The target was Dynein light chain roadblock-type 1.

Target sequence: MAEVEETLKRLQSQKGVQGIIVVNTEGIPIKSTMDNPTTTQYASLMHSFILKARSTVRDIDPQNDLTFLRIRSKKNEIMVAPDKDYFLIVIQNPTE

Starting nanobody, numbered sequentially along the chain: EVQLVESGGGLVQAGGSLRLSCVASGITLSHRLLAWYRQPPGNERDWVATIVAEMLFYADSVKGRFTVSRDNAKNTLYLQMNSLEPEDTATYYCWDFSSDIWGQGTLVTVSS

The predicted pose of the binder on its target:
Amino acid sequence: MAEVEETLKRLQSQKGVQGIIVVNTEGIPIKSTMDNPTTTQYASLMHSFILKARSTVRDIDPQNDLTFLRIRSKKNEIMVAPDKDYFLIVIQNPTE
Amino acid sequence: EVQLVESGGGLVQAGGSLRLSCVASGITLSHRLLAWYRQPPGNERDWVATIVAEMLFYADSVKGRFTVSRDNAKNTLYLQMNSLEPEDTATYYCWDFSSDIWGQGTLVTVSS
């Protein structure tokens, strides 16, 4: 979809954004603003992580569900926003 | 069925303000990637702003004047438009990335 591609380009151009990756529910990257090795690495690792995060939230309270995951490190912040059809991964500068 | 309905458009003097609303049904808006677009009369649809989770992104032409927000309790996306200019005249649409669904639009007219 043309709007999807343009959205990724616009978000990538914003100050502080290092990369954006759209991953299907199976962990396969379907859109990315980053190179293939980086895309594959983030997609695989974050998919595994978010599945564990979701199960952890549900194990604590079966009536709950994960809506958002944020990982801040020395070099970046990784945000994962799960959706029914996709996981959106945004890598941004660690400020704030 | 997923539906997005915009409202809050109208006629306003240059320098004025309006707040647009986009109410969703059939989906829960929290944390989703949502965007505002606008279509000036006789022109192509232009991107205005995007919200995903807590991140906000704006077109250069509206940065500092427009603010996107989301009220999860009301399942509503907002566009606060300040310091309006005649060039902001357009039909404004909300858009949901995942479903690729558009609202029907709300007209904003800014008179000089």

All structures and effects on binding here are a model's best guesses, and none was measured.

The first candidate carried F97S in CDR3, where the phenylalanine rested against V4 on a target helix. It came out behind the starting design in the prediction. The model could not place the variant with confidence, probably because a small polar side chain left a greasy patch uncovered.

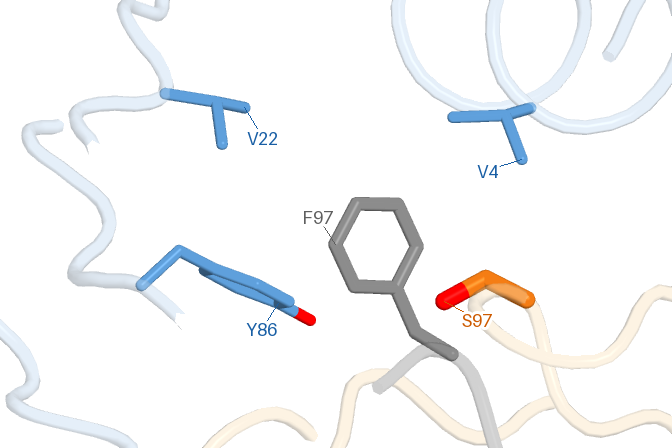
F97S near the target's V4, V22 and Y86, with the old side chain gray, the new one orange and target residues blue. These views use one predicted model apiece and draw its polar contacts as dashes; some don't hold up in repeat predictions, and the text doesn't count them.

V52P changed a CDR2 valine that only grazed the target's M79 and L88. This candidate scored far below the start, with no reliable pose. So light a contact hardly explains the loss, but proline restricts the backbone and may have distorted the loop.

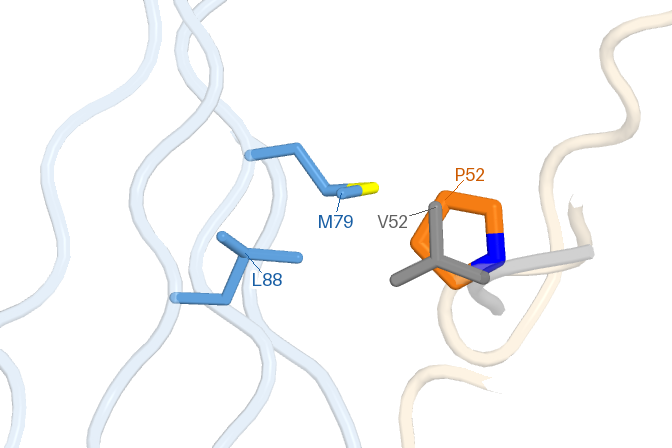
V52P with the target's M79 and L88.

Further along CDR2, M55L replaced a methionine lying on the target's strand residues M79 and V90. The swap was predicted to be harmless, with no real gain, and was left aside. Leucine kept those contacts and reached the target's Q92, suggesting that another aliphatic side chain of similar size could do the same job.

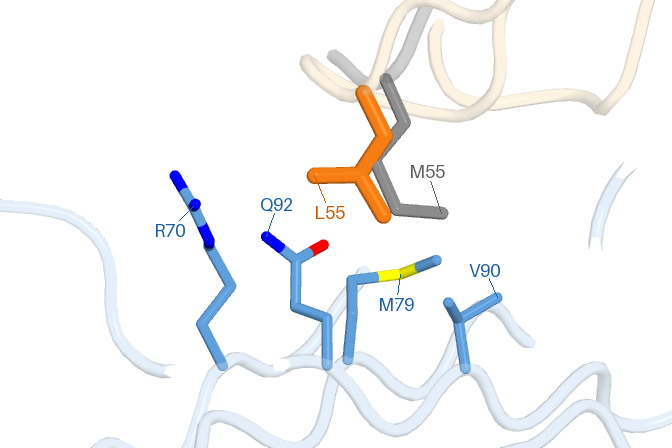
M55L among the target's R70, M79, V90 and Q92.

In CDR3, S98L removed a serine that hydrogen-bonded to the target's D83. It came out ahead in the prediction and became the parent sequence, the design on which further swaps were made. Leucine settled against the target's V22, D83, Y86 and L88, while the binder's F97 gained contact with the target's L8 and V22. Covering this largely hydrophobic surface was probably worth more than the hydrogen bond.

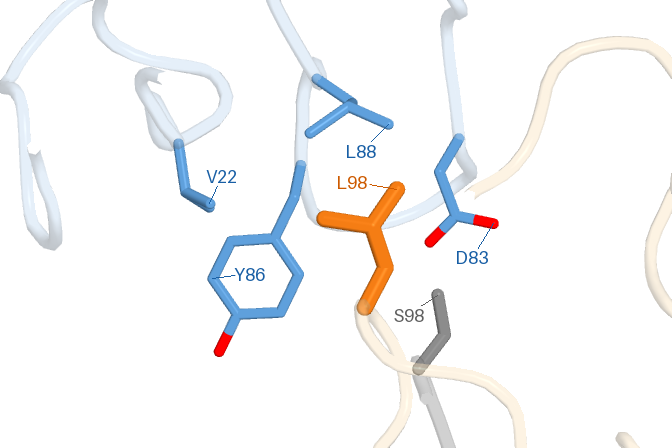
S98L beside the target's V22, D83, Y86 and L88.

F97Q altered the neighboring ring, which by then touched the target's V4, T7, L8, V22 and L88. The prediction put it far behind the parent sequence. As with serine, no dependable pose emerged. A polar amide was likely a poor substitute for a broad nonpolar face between helix and strand.

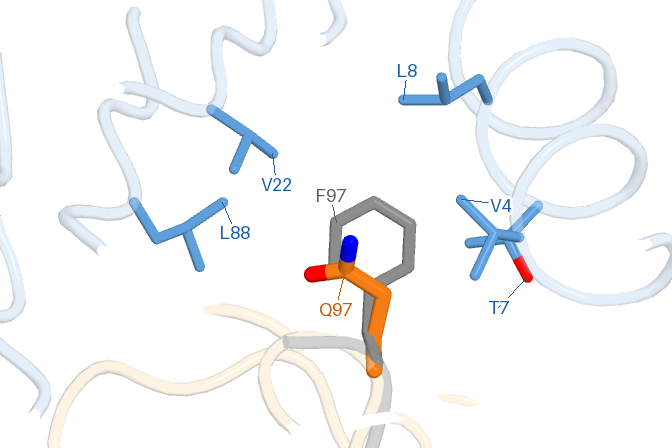
F97Q, laid onto the earlier design's pose, with the target's V4, T7, L8, V22 and L88.

The next candidate, L98R, exchanged the leucine nestled against the target's V22, D83, Y86 and L88. It was predicted to be very harmful, and its placement was uncertain. Although the target's acidic D83 was close, the mostly nonpolar surroundings probably could not accommodate a long, charged side chain.

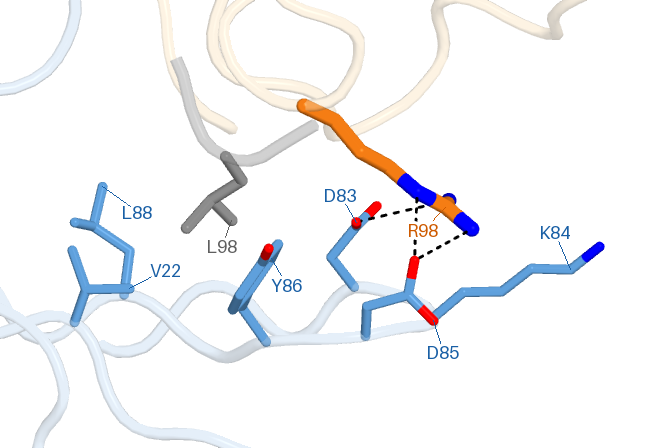
L98R with the target's V22, D83, K84, D85, Y86 and L88.

F57W enlarged a CDR2 ring that lay against the target's L11 and Q14. This candidate scored far below the parent sequence. Tryptophan kept those partners and touched the target's V17, but the whole binder shifted. Despite new contacts elsewhere, its H31, L33 and M55 parted from the target's F68, T7 and Q92, respectively. The larger ring seemed to fit only by displacing the rest of the interface.

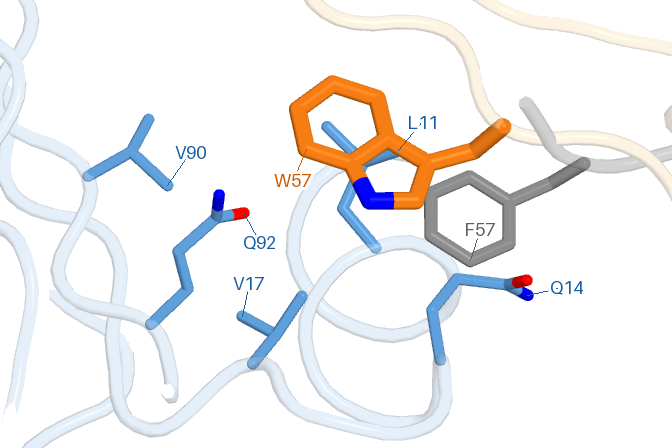
F57W near the target's L11, Q14, V17, V90 and Q92.

S99R changed a CDR3 serine that had no consistent partner on the target. The swap was predicted to be helpful and joined S98L in the parent sequence. Arginine formed a salt bridge with the target's D83, and the binder's D100 gained contact with the target's V4. Unlike position 98, this position apparently let a charge reach the acidic loop without disturbing hydrophobic packing.

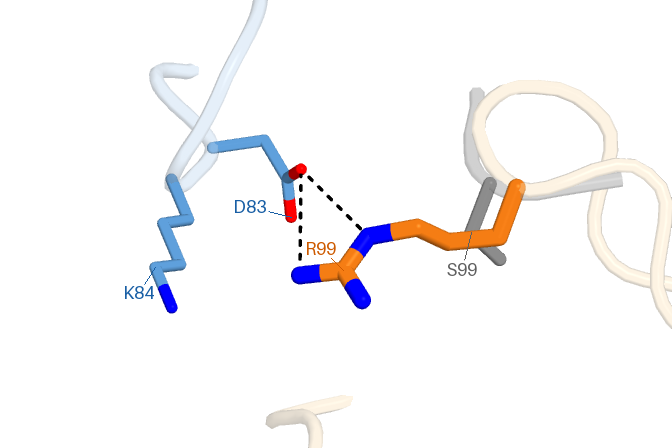
S99R beside the target's D83 and K84.

Next door, D100H replaced an aspartate that touched the target's V4 and sat close to the like charge of its E3. The candidate scored about level with the parent sequence and was not kept. Histidine lay against the target's M1 and V4. Removing the apparent repulsion brought no clear benefit, perhaps because water already screened these charges near the chain's end.

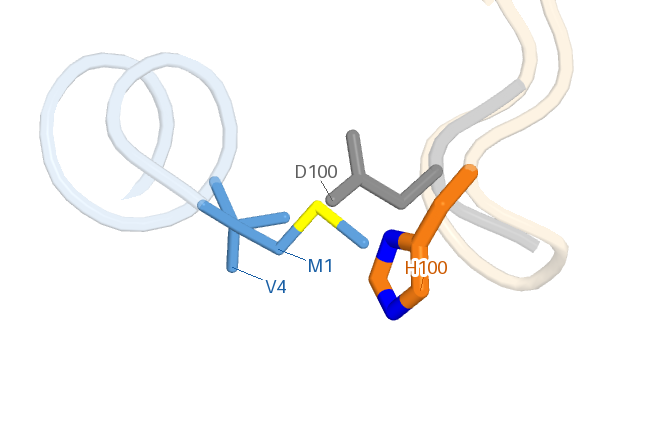
D100H with the target's M1 and V4.

V52T returned to the CDR2 valine, now resting on the target's V90. It came out far behind in the prediction. Threonine merely brushed the target's L11, and the binder's M55 lost the target's Q92, although other contacts appeared. Threonine has nearly valine's shape but carries a hydroxyl. Taken with the proline result, this suggested that the position needed both a nonpolar side chain and an undistorted backbone.

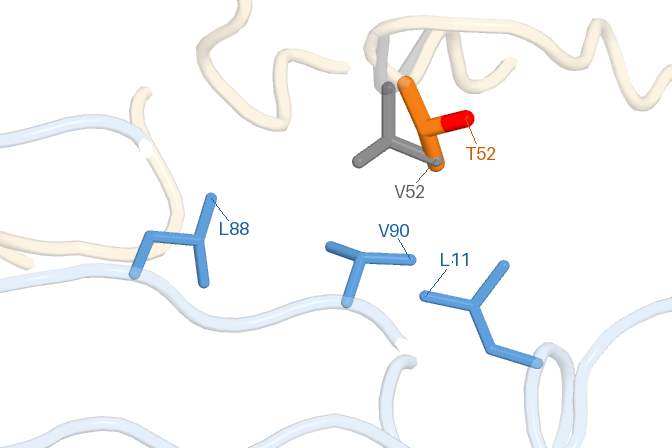
V52T near the target's L11, L88 and V90.

M55Y put an aromatic ring in place of the methionine, which at this stage touched the target's V17 and Q92. It scored below the parent sequence. Tyrosine kept both partners, packed against the target's G16 and hydrogen-bonded to that residue's backbone. These added contacts did not explain the decline, though a rigid ring may have suited the site less well than methionine or leucine.

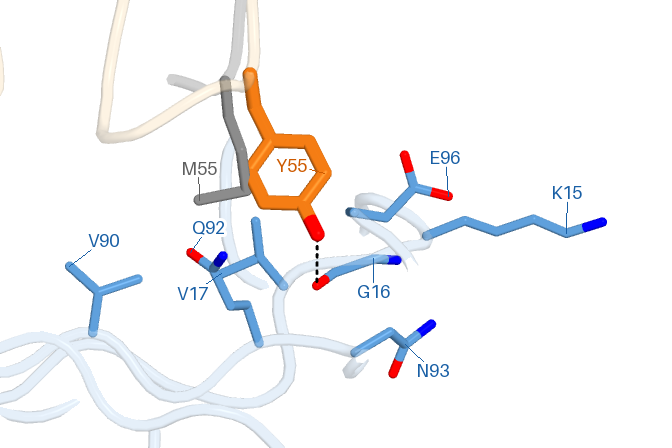
M55Y with the target's K15, G16, V17, V90, Q92, N93 and E96.

F97Y added a hydroxyl to the CDR3 ring seated on the target's V4, T7, L8 and V22. The swap was predicted to be harmful. Tyrosine touched the same residues, so lost packing was not the evident cause. More likely, its hydroxyl was costly to bury, in keeping with the results for serine and glutamine here.

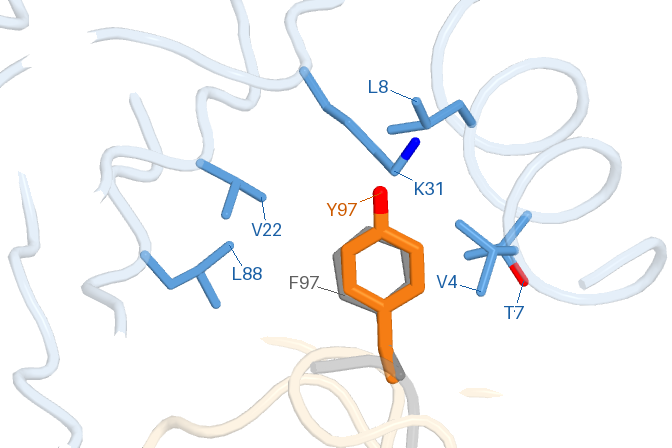
F97Y among the target's V4, T7, L8, V22, K31 and L88.

With L98Y, tyrosine replaced the leucine touching the target's V22, D83 and Y86. This candidate came out far behind in the prediction. The ring met the target's Y86 and L88 but missed V22 and D83, and over in CDR2 the binder's M55 lost the target's V17 and Q92. It was probably too bulky for the space leucine filled, unsettling contacts well beyond its own loop.

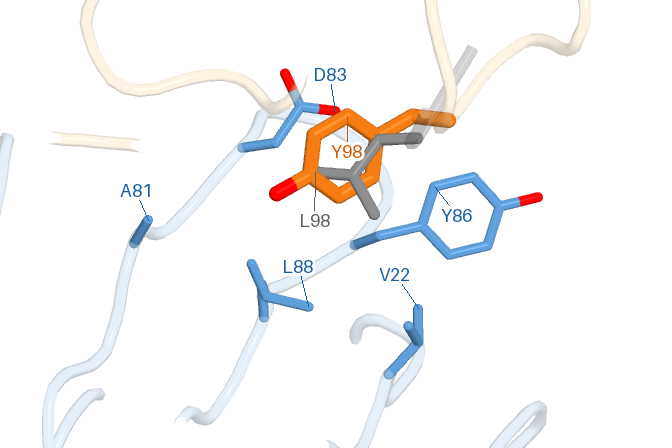
L98Y with the target's V22, A81, D83, Y86 and L88.

E54R reversed the charge of a CDR2 glutamate that formed a salt bridge with the target's R70. It scored above the parent sequence and was carried forward with S98L and S99R. Arginine paired with the target's E77 and packed along R70, despite lying near the positive charges of both R70 and R72. On this strand surface of mixed charge, the new salt bridge and packing apparently outweighed the repulsion.

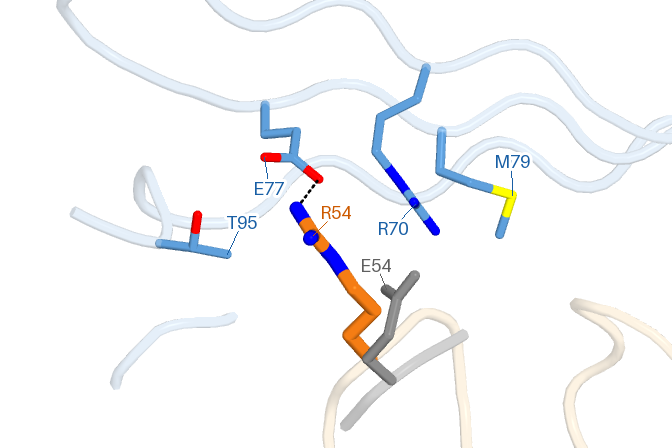
E54R near the target's R70, E77, M79 and T95.

M55Y was then tried alongside R54, again replacing a methionine in contact with the target's V17 and Q92. The prediction placed it behind the parent sequence. Tyrosine made the same contacts as before, including the hydrogen bond to the target's G16 backbone. The binder's R54 gained a hydrogen bond to the target's N93 backbone but left R70, and its F57 lost the target's V17. The ring may have crowded its neighbors.

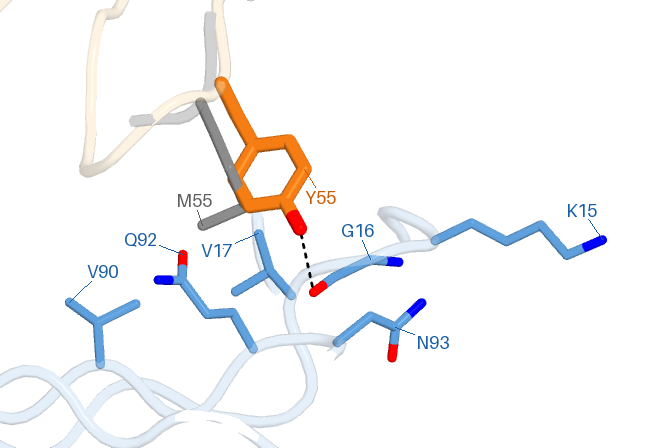
M55Y with the target's K15, G16, V17, V90, Q92 and N93.

L98I exchanged the leucine, then touching the target's V22 and D83, for its isomer. The swap was predicted to be harmless but no improvement, so leucine stayed. Isoleucine contacted the target's V22, D83, Y86 and L88. Moderate size and aliphatic character seemed to matter more here than the exact branching.

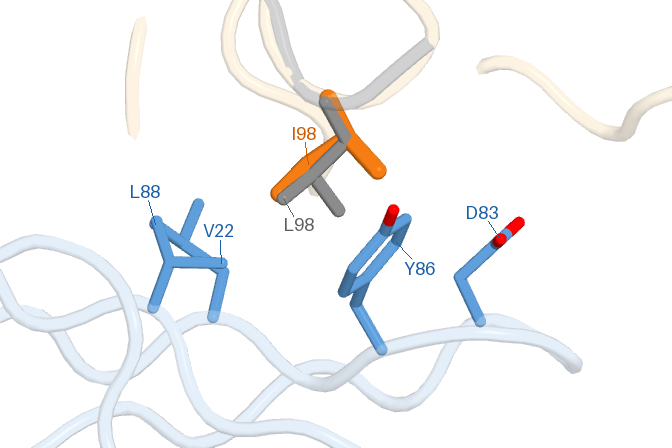
L98I beside the target's V22, D83, Y86 and L88.

The best design overall combined E54R, S98L and S99R. It scored far above the starting nanobody, and its interface was modelled with confidence.

Final sequence: EVQLVESGGGLVQAGGSLRLSCVASGITLSHRLLAWYRQPPGNERDWVATIVARMLFYADSVKGRFTVSRDNAKNTLYLQMNSLEPEDTATYYCWDFLRDIWGQGTLVTVSS

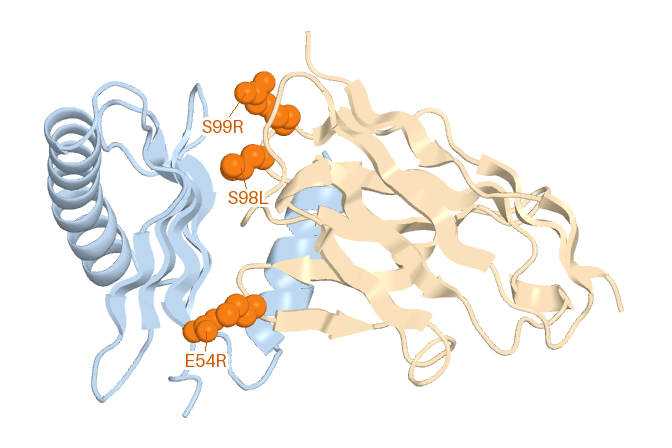
The final complex, with the target pale blue, the binder pale orange and the side chains changed by E54R, S98L and S99R as orange spheres.

For this target, the predictions favored a closely fitted hydrophobic center. In CDR3, that meant phenylalanine at 97 over the target's V4, T7, L8 and V22, and leucine or isoleucine at 98 against its V22 and D83. In CDR2, it meant valine at 52, methionine or leucine at 55, and phenylalanine at 57, together covering the target's L11, Q14, V17 and Q92. Around this center, arginine was favored at binder position 99 for the target's D83 and at 54 for its E77, while position 100 accepted aspartate or histidine. The binder's R32 also paired with the target's D83, and its L33, W47, W95 and W102 lay along the target's first helix, though none of these was varied.

The predictions argued against polar side chains at binder positions 52 and 97, proline at 52, arginine at 98, and added aromatic bulk at 55, 57 or 98. Extra contacts alone did not improve predicted binding, and a positive charge near the target's D83 was favored only where it left the hydrophobic packing intact.